# Nanobody variants against Campylobacter dihydroneopterin aldolase

A phenylalanine on a helix, set among hydrophobic, polar and charged neighbours, marks this site on Campylobacter dihydroneopterin aldolase. Every structure and binding outcome here is a computer prediction, and none has been measured.

Target sequence: MQEFKLKIKDLEFETIIGILDFEREKKQRIVLNAEFLYEFSEEILDYRLLREFLLQAFDKNFDTLENALVYFQEHIPKNFKNITYFHIELSKTQIFKDCLVSVSLEYKR

Starting nanobody: QLQLVESGGGLVQAGGSMRLSCAASRNIAGFLVGWHRQAPGKQRELVAKILLDVETYADSVKGRFTISRDNTKNTVYLQMNSLKVEDTAVYYCAAYDFEDARLYWGQGTQVTVSS

A model of the two together, with the target as the first chain:
């Protein structure tokens, strides 16, 4: 069975995320980087649908980056059954002037 | 190519409930589907949308409205509870097809909430 890798690089968006008072009040910029392994089948993995699914999930205004990643761990396999692996990294780009903060999750079927 | 038909609108008292249906002429399981509304003299606004299992709501309806779909019937629903007079509007079903990059609209259904 043929497996392919899809990468989503530097997906930028704004969302409410984080537990600090100012984070609950004002949207901050997040950068998402992901890679997905999928089995080639009758249906191709539609990157337009996948990208939009990732973006729309953040309308939930997750409390933490970890909560968002756990949500993806549960919901991506439910909605994209040919995905066998993914790695997603979420970066806060505006929390500190001198560094970026990132959390990532790896999923294997 | 895709036709959307709304139903279920009508007159309801404030505090009441109503369920809108949007029947699609073909499979919309991979579509971004939503409900919009337009009150007299106002711009059309998003009420709720659903993509796969992600549901999103306007702040004005959170906790009162629920969007759902039944893909075996090609139908999307909007359950509206605790209705207010300000919910009075024409409600439109919309579906975005990622394959043809086109947005399809229904003709709308009137919802009138009386005090």
């Amino acid at each position: 069975m043929q497996e392919f890798k899809l990468k989503i690089k530097d997906l930028e968006f704004e969302t409410i995320i984080g537990i600090l008072d100012f984070e609950r009040e004002k949207k901050q910029r997040i950068v998402l980087n992901a890679e997905f392994l999928y089995e080639f089948s009758e249906e191709i993995l539609d990157y337009r649908l996948l990208r939009e699914f990732l973006l729309q999930a953040f309308d939930k205004n997750f409390d933490t980056l970890e909560n968002a990643l756990v949500y993806f761990q549960e919901h991506i396999p439910k909605n994209f059954k040919n995905i066998t692996y993914f790695h997603i990294e979420l970066s806060k780009t505006q929390i500190f002037k001198d560094c970026l903060v990132s959390v990532s999750l790896e999923y294997k079927r | 190519q895709l036709q959307l038909v709304e139903s279920g609108g009508g007159l309801v008292q404030a505090g009441g409930s109503m369920r809108l249906s949007c029947a699609a002429s073909r499979n919309i399981a991979g579509f971004l589907v939503g409900w919009h509304r337009q009150a007299p003299g106002k711009q059309r606004e998003l009420v709720a949308k659903i993509l796969l299992d992600v549901e999103t709501y306007a702040d004005s309806v959170k906790g009162r409205f629920t969007i759902s779909r039944d893909n075996t019937k090609n139908t999307v629903y909007l359950q509206m509870n605790s209705l207010k007079v300000e919910d009075t509007a024409v409600y439109y079903c919309a579906a975005y097809d990622f394959e043809d990059a086109r947005l399809y609209w229904g003709q709308g259904t009137q919802v009138t909430v009386s005090s």

Numbering is sequential along each chain, with no antibody scheme. At the start, binder Leu51, Leu52 and Val54, all in the CDR2 loop, gather around that phenylalanine, target Phe53. Each candidate is made from the best design so far, the incumbent, and compared with it.

## Candidate 1

What happens when Leu52Ile and Asp53Asn are made together in CDR2?

Prediction: Binding is expected to be greatly reduced. In the incumbent, binder Leu52 rests against target Leu49, Phe53, Asn79 and Phe80, while binder Asp53 hydrogen-bonds to target His75 and Asn79. The changes merely move a branch and remove a charge, yet the candidate cannot be placed reliably. Either could be responsible.

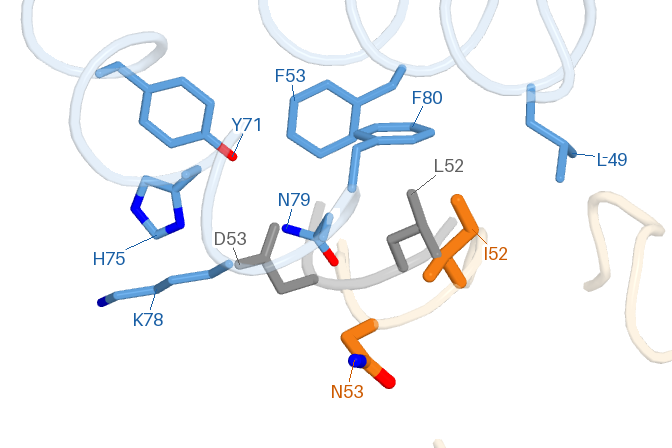
Leu52Ile and Asp53Asn near target Phe53, His75 and Asn79, with old side chains gray, new ones orange and target residues blue. Each close-up shows one of several predicted models, with close polar atoms joined by dashes; a bond that most other predictions lack is treated as absent in the text.

## Candidate 2

How does Gly30Met in CDR1 fare alongside Asp53Leu?

Prediction: The pair is far inferior by the score. Binder Gly30 only grazes target Leu49, whereas Asp53 makes hydrogen bonds that a leucine side chain cannot. Their loss is a plausible cause, but the modelled complex is too uncertain to rule out the methionine.

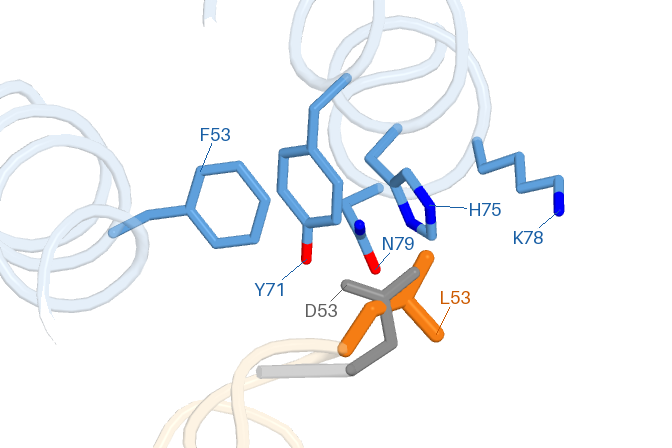
Asp53Leu, overlaid on the incumbent's pose, near target His75 and Asn79.

## Candidate 3

What does Val54Leu, one added carbon in CDR2, do?

Prediction: This candidate is predicted to bind much more tightly. Valine touches target Phe53, Gln56 and Tyr71. Leucine keeps Phe53 and Gln56 and, in this model, trades Tyr71 for Ala57 and Lys60. The longer side chain probably fills the space along the helix more completely. Val54Leu is carried forward.

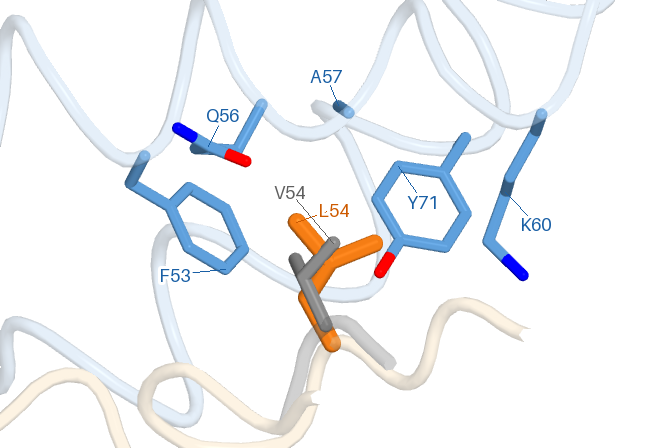
Val54Leu among target Phe53, Gln56, Ala57, Lys60 and Tyr71.

## Candidate 4

What about Leu54Arg at the same position?

Prediction: Predicted binding is sharply reduced, and no dependable complex emerges. Arginine brings a long, charged side chain to where leucine lies against target Phe53 and Ala57. Burying that charge, especially beside target Lys60, is likely to be costly.

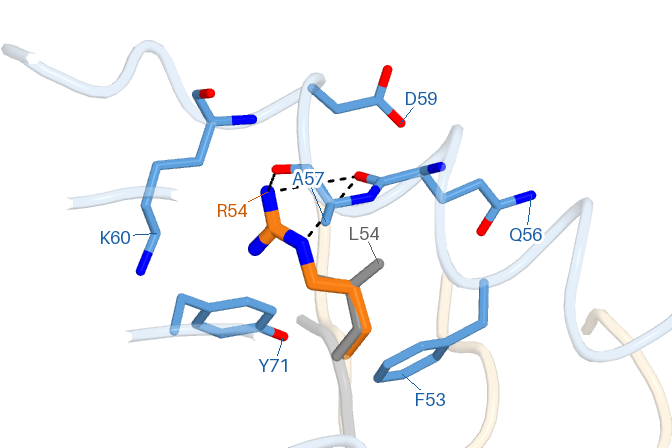
Leu54Arg beside target Phe53, Ala57, Asp59 and Lys60.

## Candidate 5

How does CDR2 respond to Leu52Ile with Asp53Gly?

Prediction: These changes are predicted to diminish binding severely. Glycine has no side chain to offer target His75 and Asn79 and may loosen the loop, while isoleucine may fit differently against target Phe53 and Phe80. With no trustworthy structure, both explanations remain inferences.

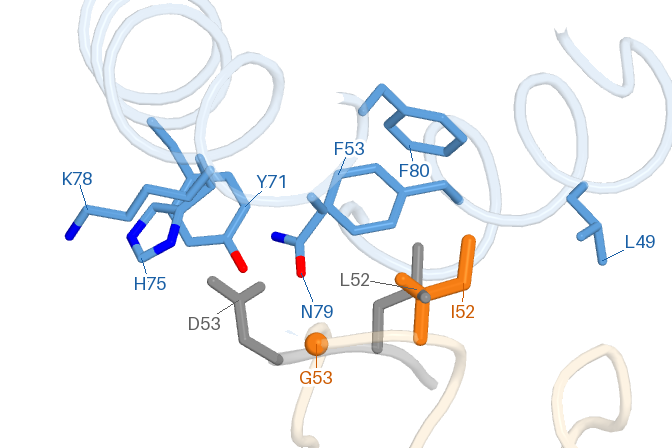
Leu52Ile and Asp53Gly near target Phe53, His75, Asn79 and Phe80.

## Candidate 6

What follows from combining Asp53Asn and Leu54Trp?

Prediction: Much weaker binding is predicted, and the nanobody's placement is uncertain. Tryptophan may be too bulky for the space leucine occupies by target Phe53 and Ala57. Asparagine can still hydrogen-bond, but lacks the charge that may suit target His75. Their effects cannot be separated here.

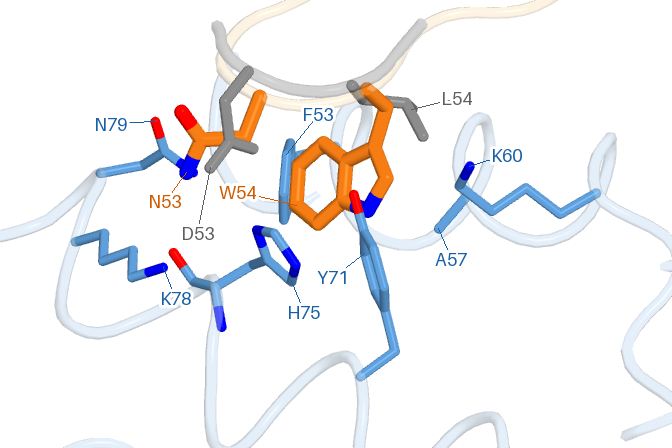
Asp53Asn and Leu54Trp, overlaid on the incumbent's pose, near target Phe53, Tyr71 and His75.

## Candidate 7

What does Asp53Leu do on its own?

Prediction: By the score, it is far inferior to the incumbent. Leucine lies against target Lys78 and Asn79, with a backbone hydrogen bond to Asn79, but the bond to target His75 is gone. Binder Leu52 also loses touch with target Phe53. This isolated change suggests that aspartate's polar contacts help seat the loop, and that hydrophobic contact is a poor substitute.

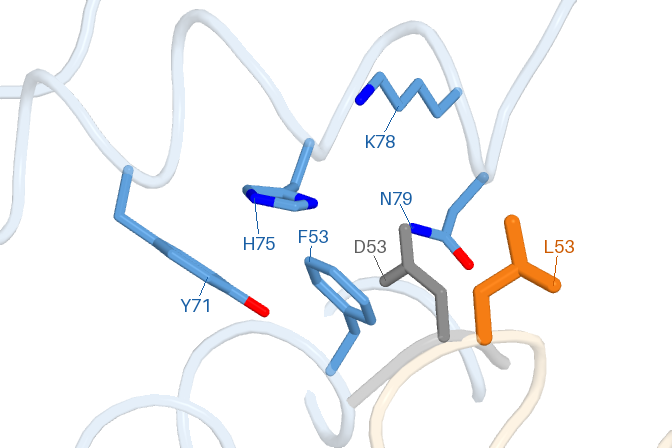
Asp53Leu beside target His75, Lys78 and Asn79.

## Candidate 8

How do Leu52Thr and Asp53Phe compare with the incumbent?

Prediction: The candidate is predicted to bind far more weakly. Threonine offers less hydrophobic surface to target Leu49, Phe53 and Phe80, and phenylalanine cannot reproduce aspartate's hydrogen bonds. Both may be mismatched to their surroundings, though the model gives no firm arrangement to inspect.

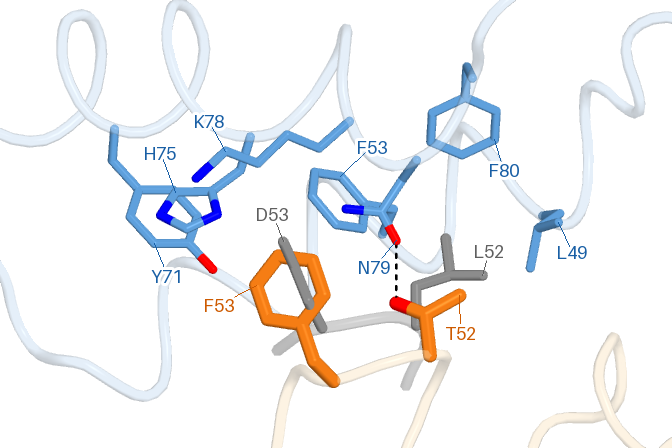
Leu52Thr and Asp53Phe near target Leu49, Phe53, His75 and Phe80.

## Candidate 9

What is the effect of Lys49Tyr in CDR2?

Prediction: Predicted binding is reduced. Binder Lys49 hydrogen-bonds to target Gln56 and forms a salt bridge with target Asp59. Tyrosine hydrogen-bonds to both and leans on Gln56, but it is neutral and less flexible. Losing the charge pairing may outweigh what the ring adds.

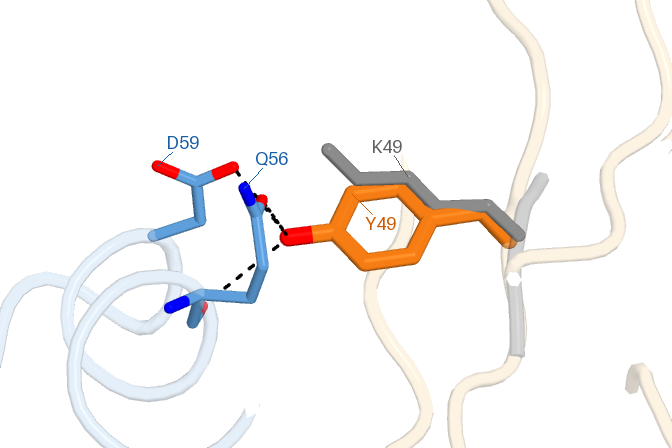
Lys49Tyr with target Gln56 and Asp59.

## Candidate 10

What comes of Gly30Arg in CDR1 with Glu99Asp in CDR3?

Prediction: Together they are predicted to boost binding. Binder Arg30 forms a salt bridge with target Asp46 and rests on target Leu49, which glycine hardly reaches. Binder Asp99 gains a salt bridge with target Arg48, although, like the glutamate, it sits near the similarly charged Asp46. Either new pairing could explain the gain, and both changes are carried forward.

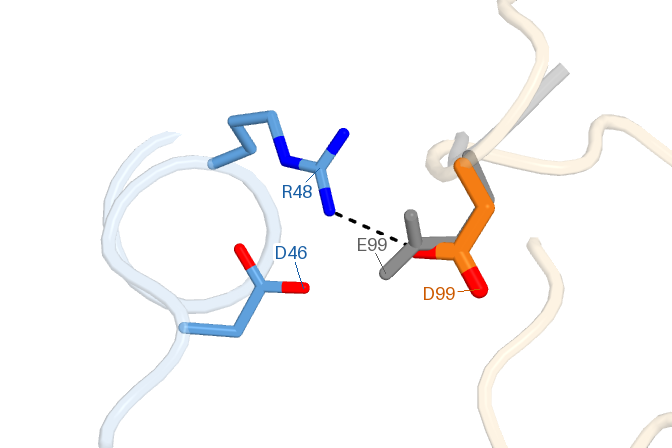
Glu99Asp with target Asp46 and Arg48.

## Candidate 11

How does Thr56Lys in CDR2 fare?

Prediction: It is inferior by the score. Lysine keeps threonine's contact with target Asp59 and adds a salt bridge, and binder Arg30 gains a hydrogen bond to the backbone of target Asn79. However, binder Lys49 loses its hydrogen bond to target Gln56, and binder Asp53 and Leu54 lose packing against target His75 and Lys60, respectively. The new bridge may come at the expense of the loop's overall fit.

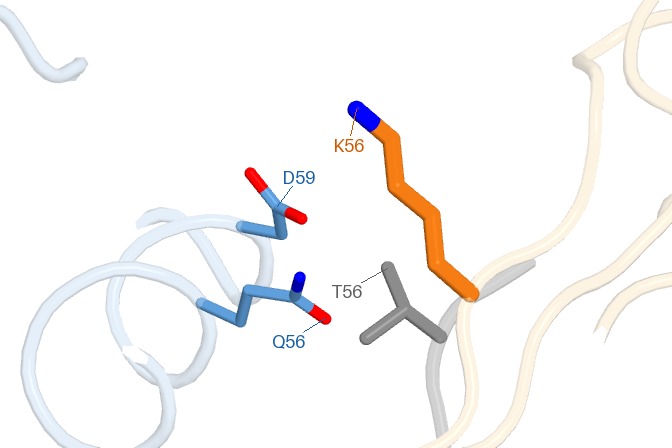
Thr56Lys beside target Gln56 and Asp59.

## Candidate 12

What if Arg30Trp and Leu54Phe bring aromatic rings to CDR1 and CDR2?

Prediction: A large reduction in binding is predicted, with no reliable docking. Tryptophan cannot keep arginine's salt bridge to target Asp46, and phenylalanine may crowd the space by target Phe53 and Tyr71, both of which leucine now touches. Neither change is tested alone.

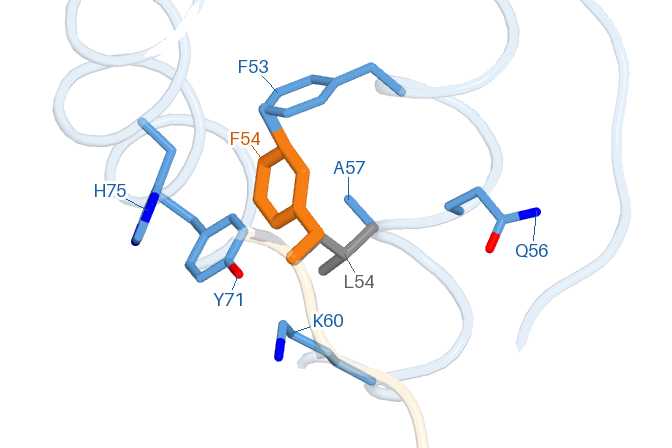
Leu54Phe among target Phe53, Ala57, Lys60 and Tyr71.

## Candidate 13

What happens in CDR1 with Arg30Gly and Leu32Asn?

Prediction: Predicted binding is improved. Binder Leu32 only brushes target Glu52 and Gln56, whereas asparagine hydrogen-bonds to Gln56. Returning to glycine gives up the salt bridge with target Asp46, but binder Asp99 is no longer close to that like charge. The new bond, the eased repulsion or both may contribute. This candidate becomes the incumbent.

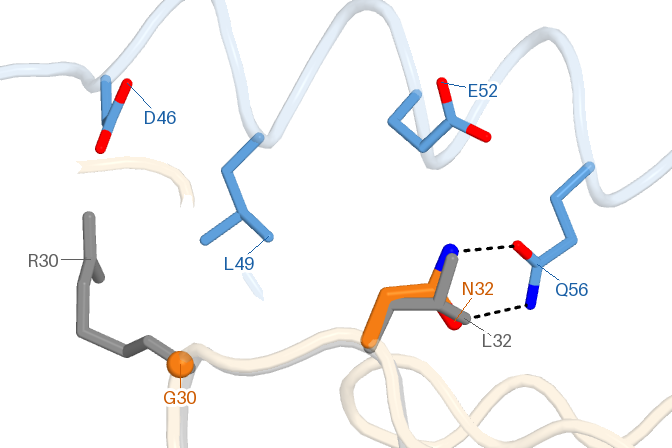
Arg30Gly and Leu32Asn near target Asp46, Leu49, Glu52 and Gln56.

## Candidate 14

What does Thr56Val do in CDR2?

Prediction: Predicted binding is essentially unchanged. Valine has nearly threonine's shape and likewise sits against target Asp59, so the hydroxyl appears to add little. The incumbent keeps Thr56.

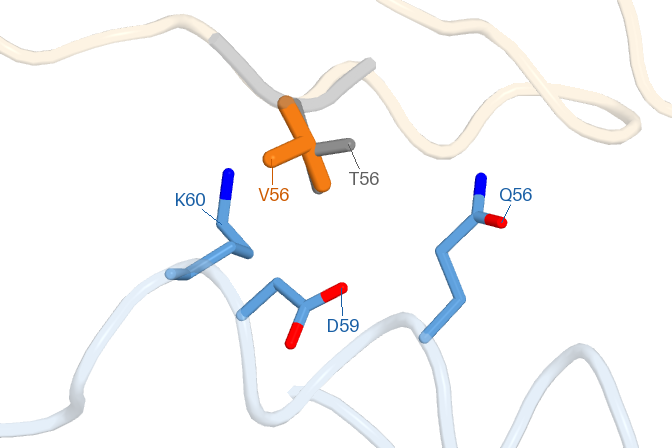
Thr56Val near target Gln56, Asp59 and Lys60.

## Candidate 15

How does the interface respond to Lys49Leu?

Prediction: The change is predicted to diminish binding greatly, leaving no credible complex. In this incumbent, binder Lys49 lies along target Gln56 and hydrogen-bonds to it. Leucine is shorter and cannot make that bond. Reach and a polar tip seem to matter, which would fit the milder loss seen earlier with tyrosine.

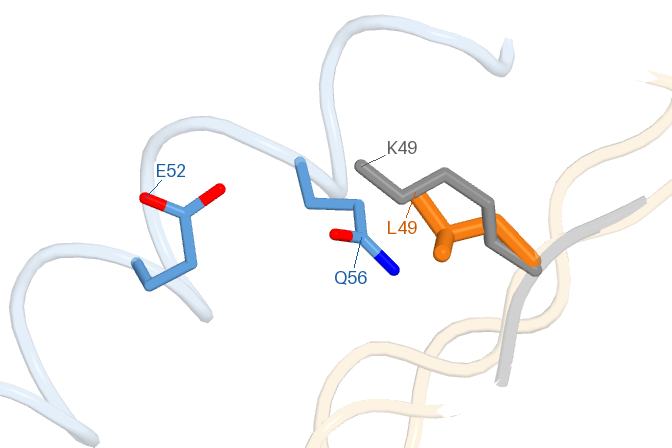
Lys49Leu, overlaid on the incumbent's pose, near target Glu52 and Gln56.

## Candidate 16

What results from Asn32Lys in CDR1 with Asp99Trp in CDR3?

Prediction: This pair is predicted to bind much more weakly. Lysine loses asparagine's hydrogen bond to target Gln56 and scarcely meets the surface. Tryptophan replaces the salt bridge to target Arg48 with packing and a backbone hydrogen bond. Binder Phe98 also stops packing against Arg48, and binder Glu55 loses its backbone hydrogen bond to target Lys60. The cost may come from either change or both.

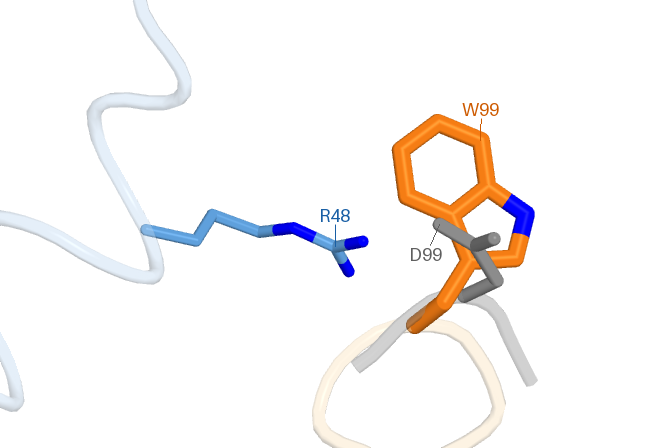
Asp99Trp beside target Arg48.

## Which design ranks highest?

Candidate 13 is the best overall, far superior to the start by the score, and its interface is modelled with confidence. It carries Leu32Asn, Val54Leu and Glu99Asp, with position 30 back at glycine.

Final sequence: QLQLVESGGGLVQAGGSMRLSCAASRNIAGFNVGWHRQAPGKQRELVAKILLDLETYADSVKGRFTISRDNTKNTVYLQMNSLKVEDTAVYYCAAYDFDDARLYWGQGTQVTVSS

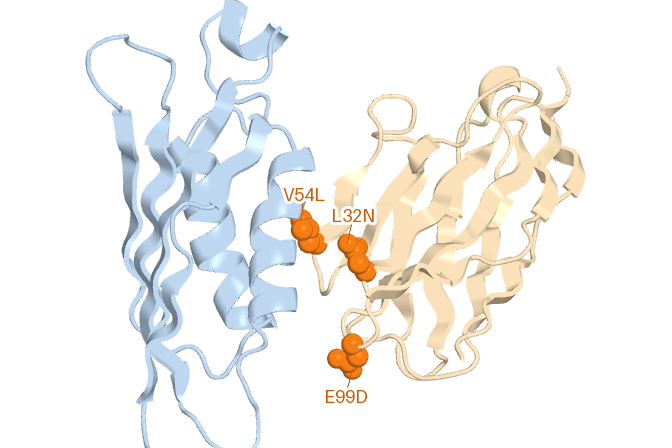
The final complex, with the target pale blue, the binder pale orange and side chains that differ from the start as orange spheres.

## What does this target want from a binder?

The predictions favor a hydrophobic CDR2 core, with binder Leu51, Leu52 and Leu54 around target Phe53, and Phe98 from CDR3 against target Arg48, Leu49 and Glu52. At position 54, leucine is strongly preferred to valine or arginine.

Around that core, they favor matched polar partners: binder Asp53 for target His75 and Asn79, and binder Lys49 for target Gln56. Binder Asn32 facing Gln56 and Asp99 facing Arg48 also appear suitable, though the evidence comes from paired changes. Position 56 accepts threonine or valine, and position 30 can remain glycine.

The predictions disfavor leucine at binder position 53, leucine or tyrosine at 49, arginine at 54 and lysine at 56. Aromatic rings at 54 and replacements for Leu52 also look risky, although they appear only in combinations. An added contact is best judged together with those it displaces.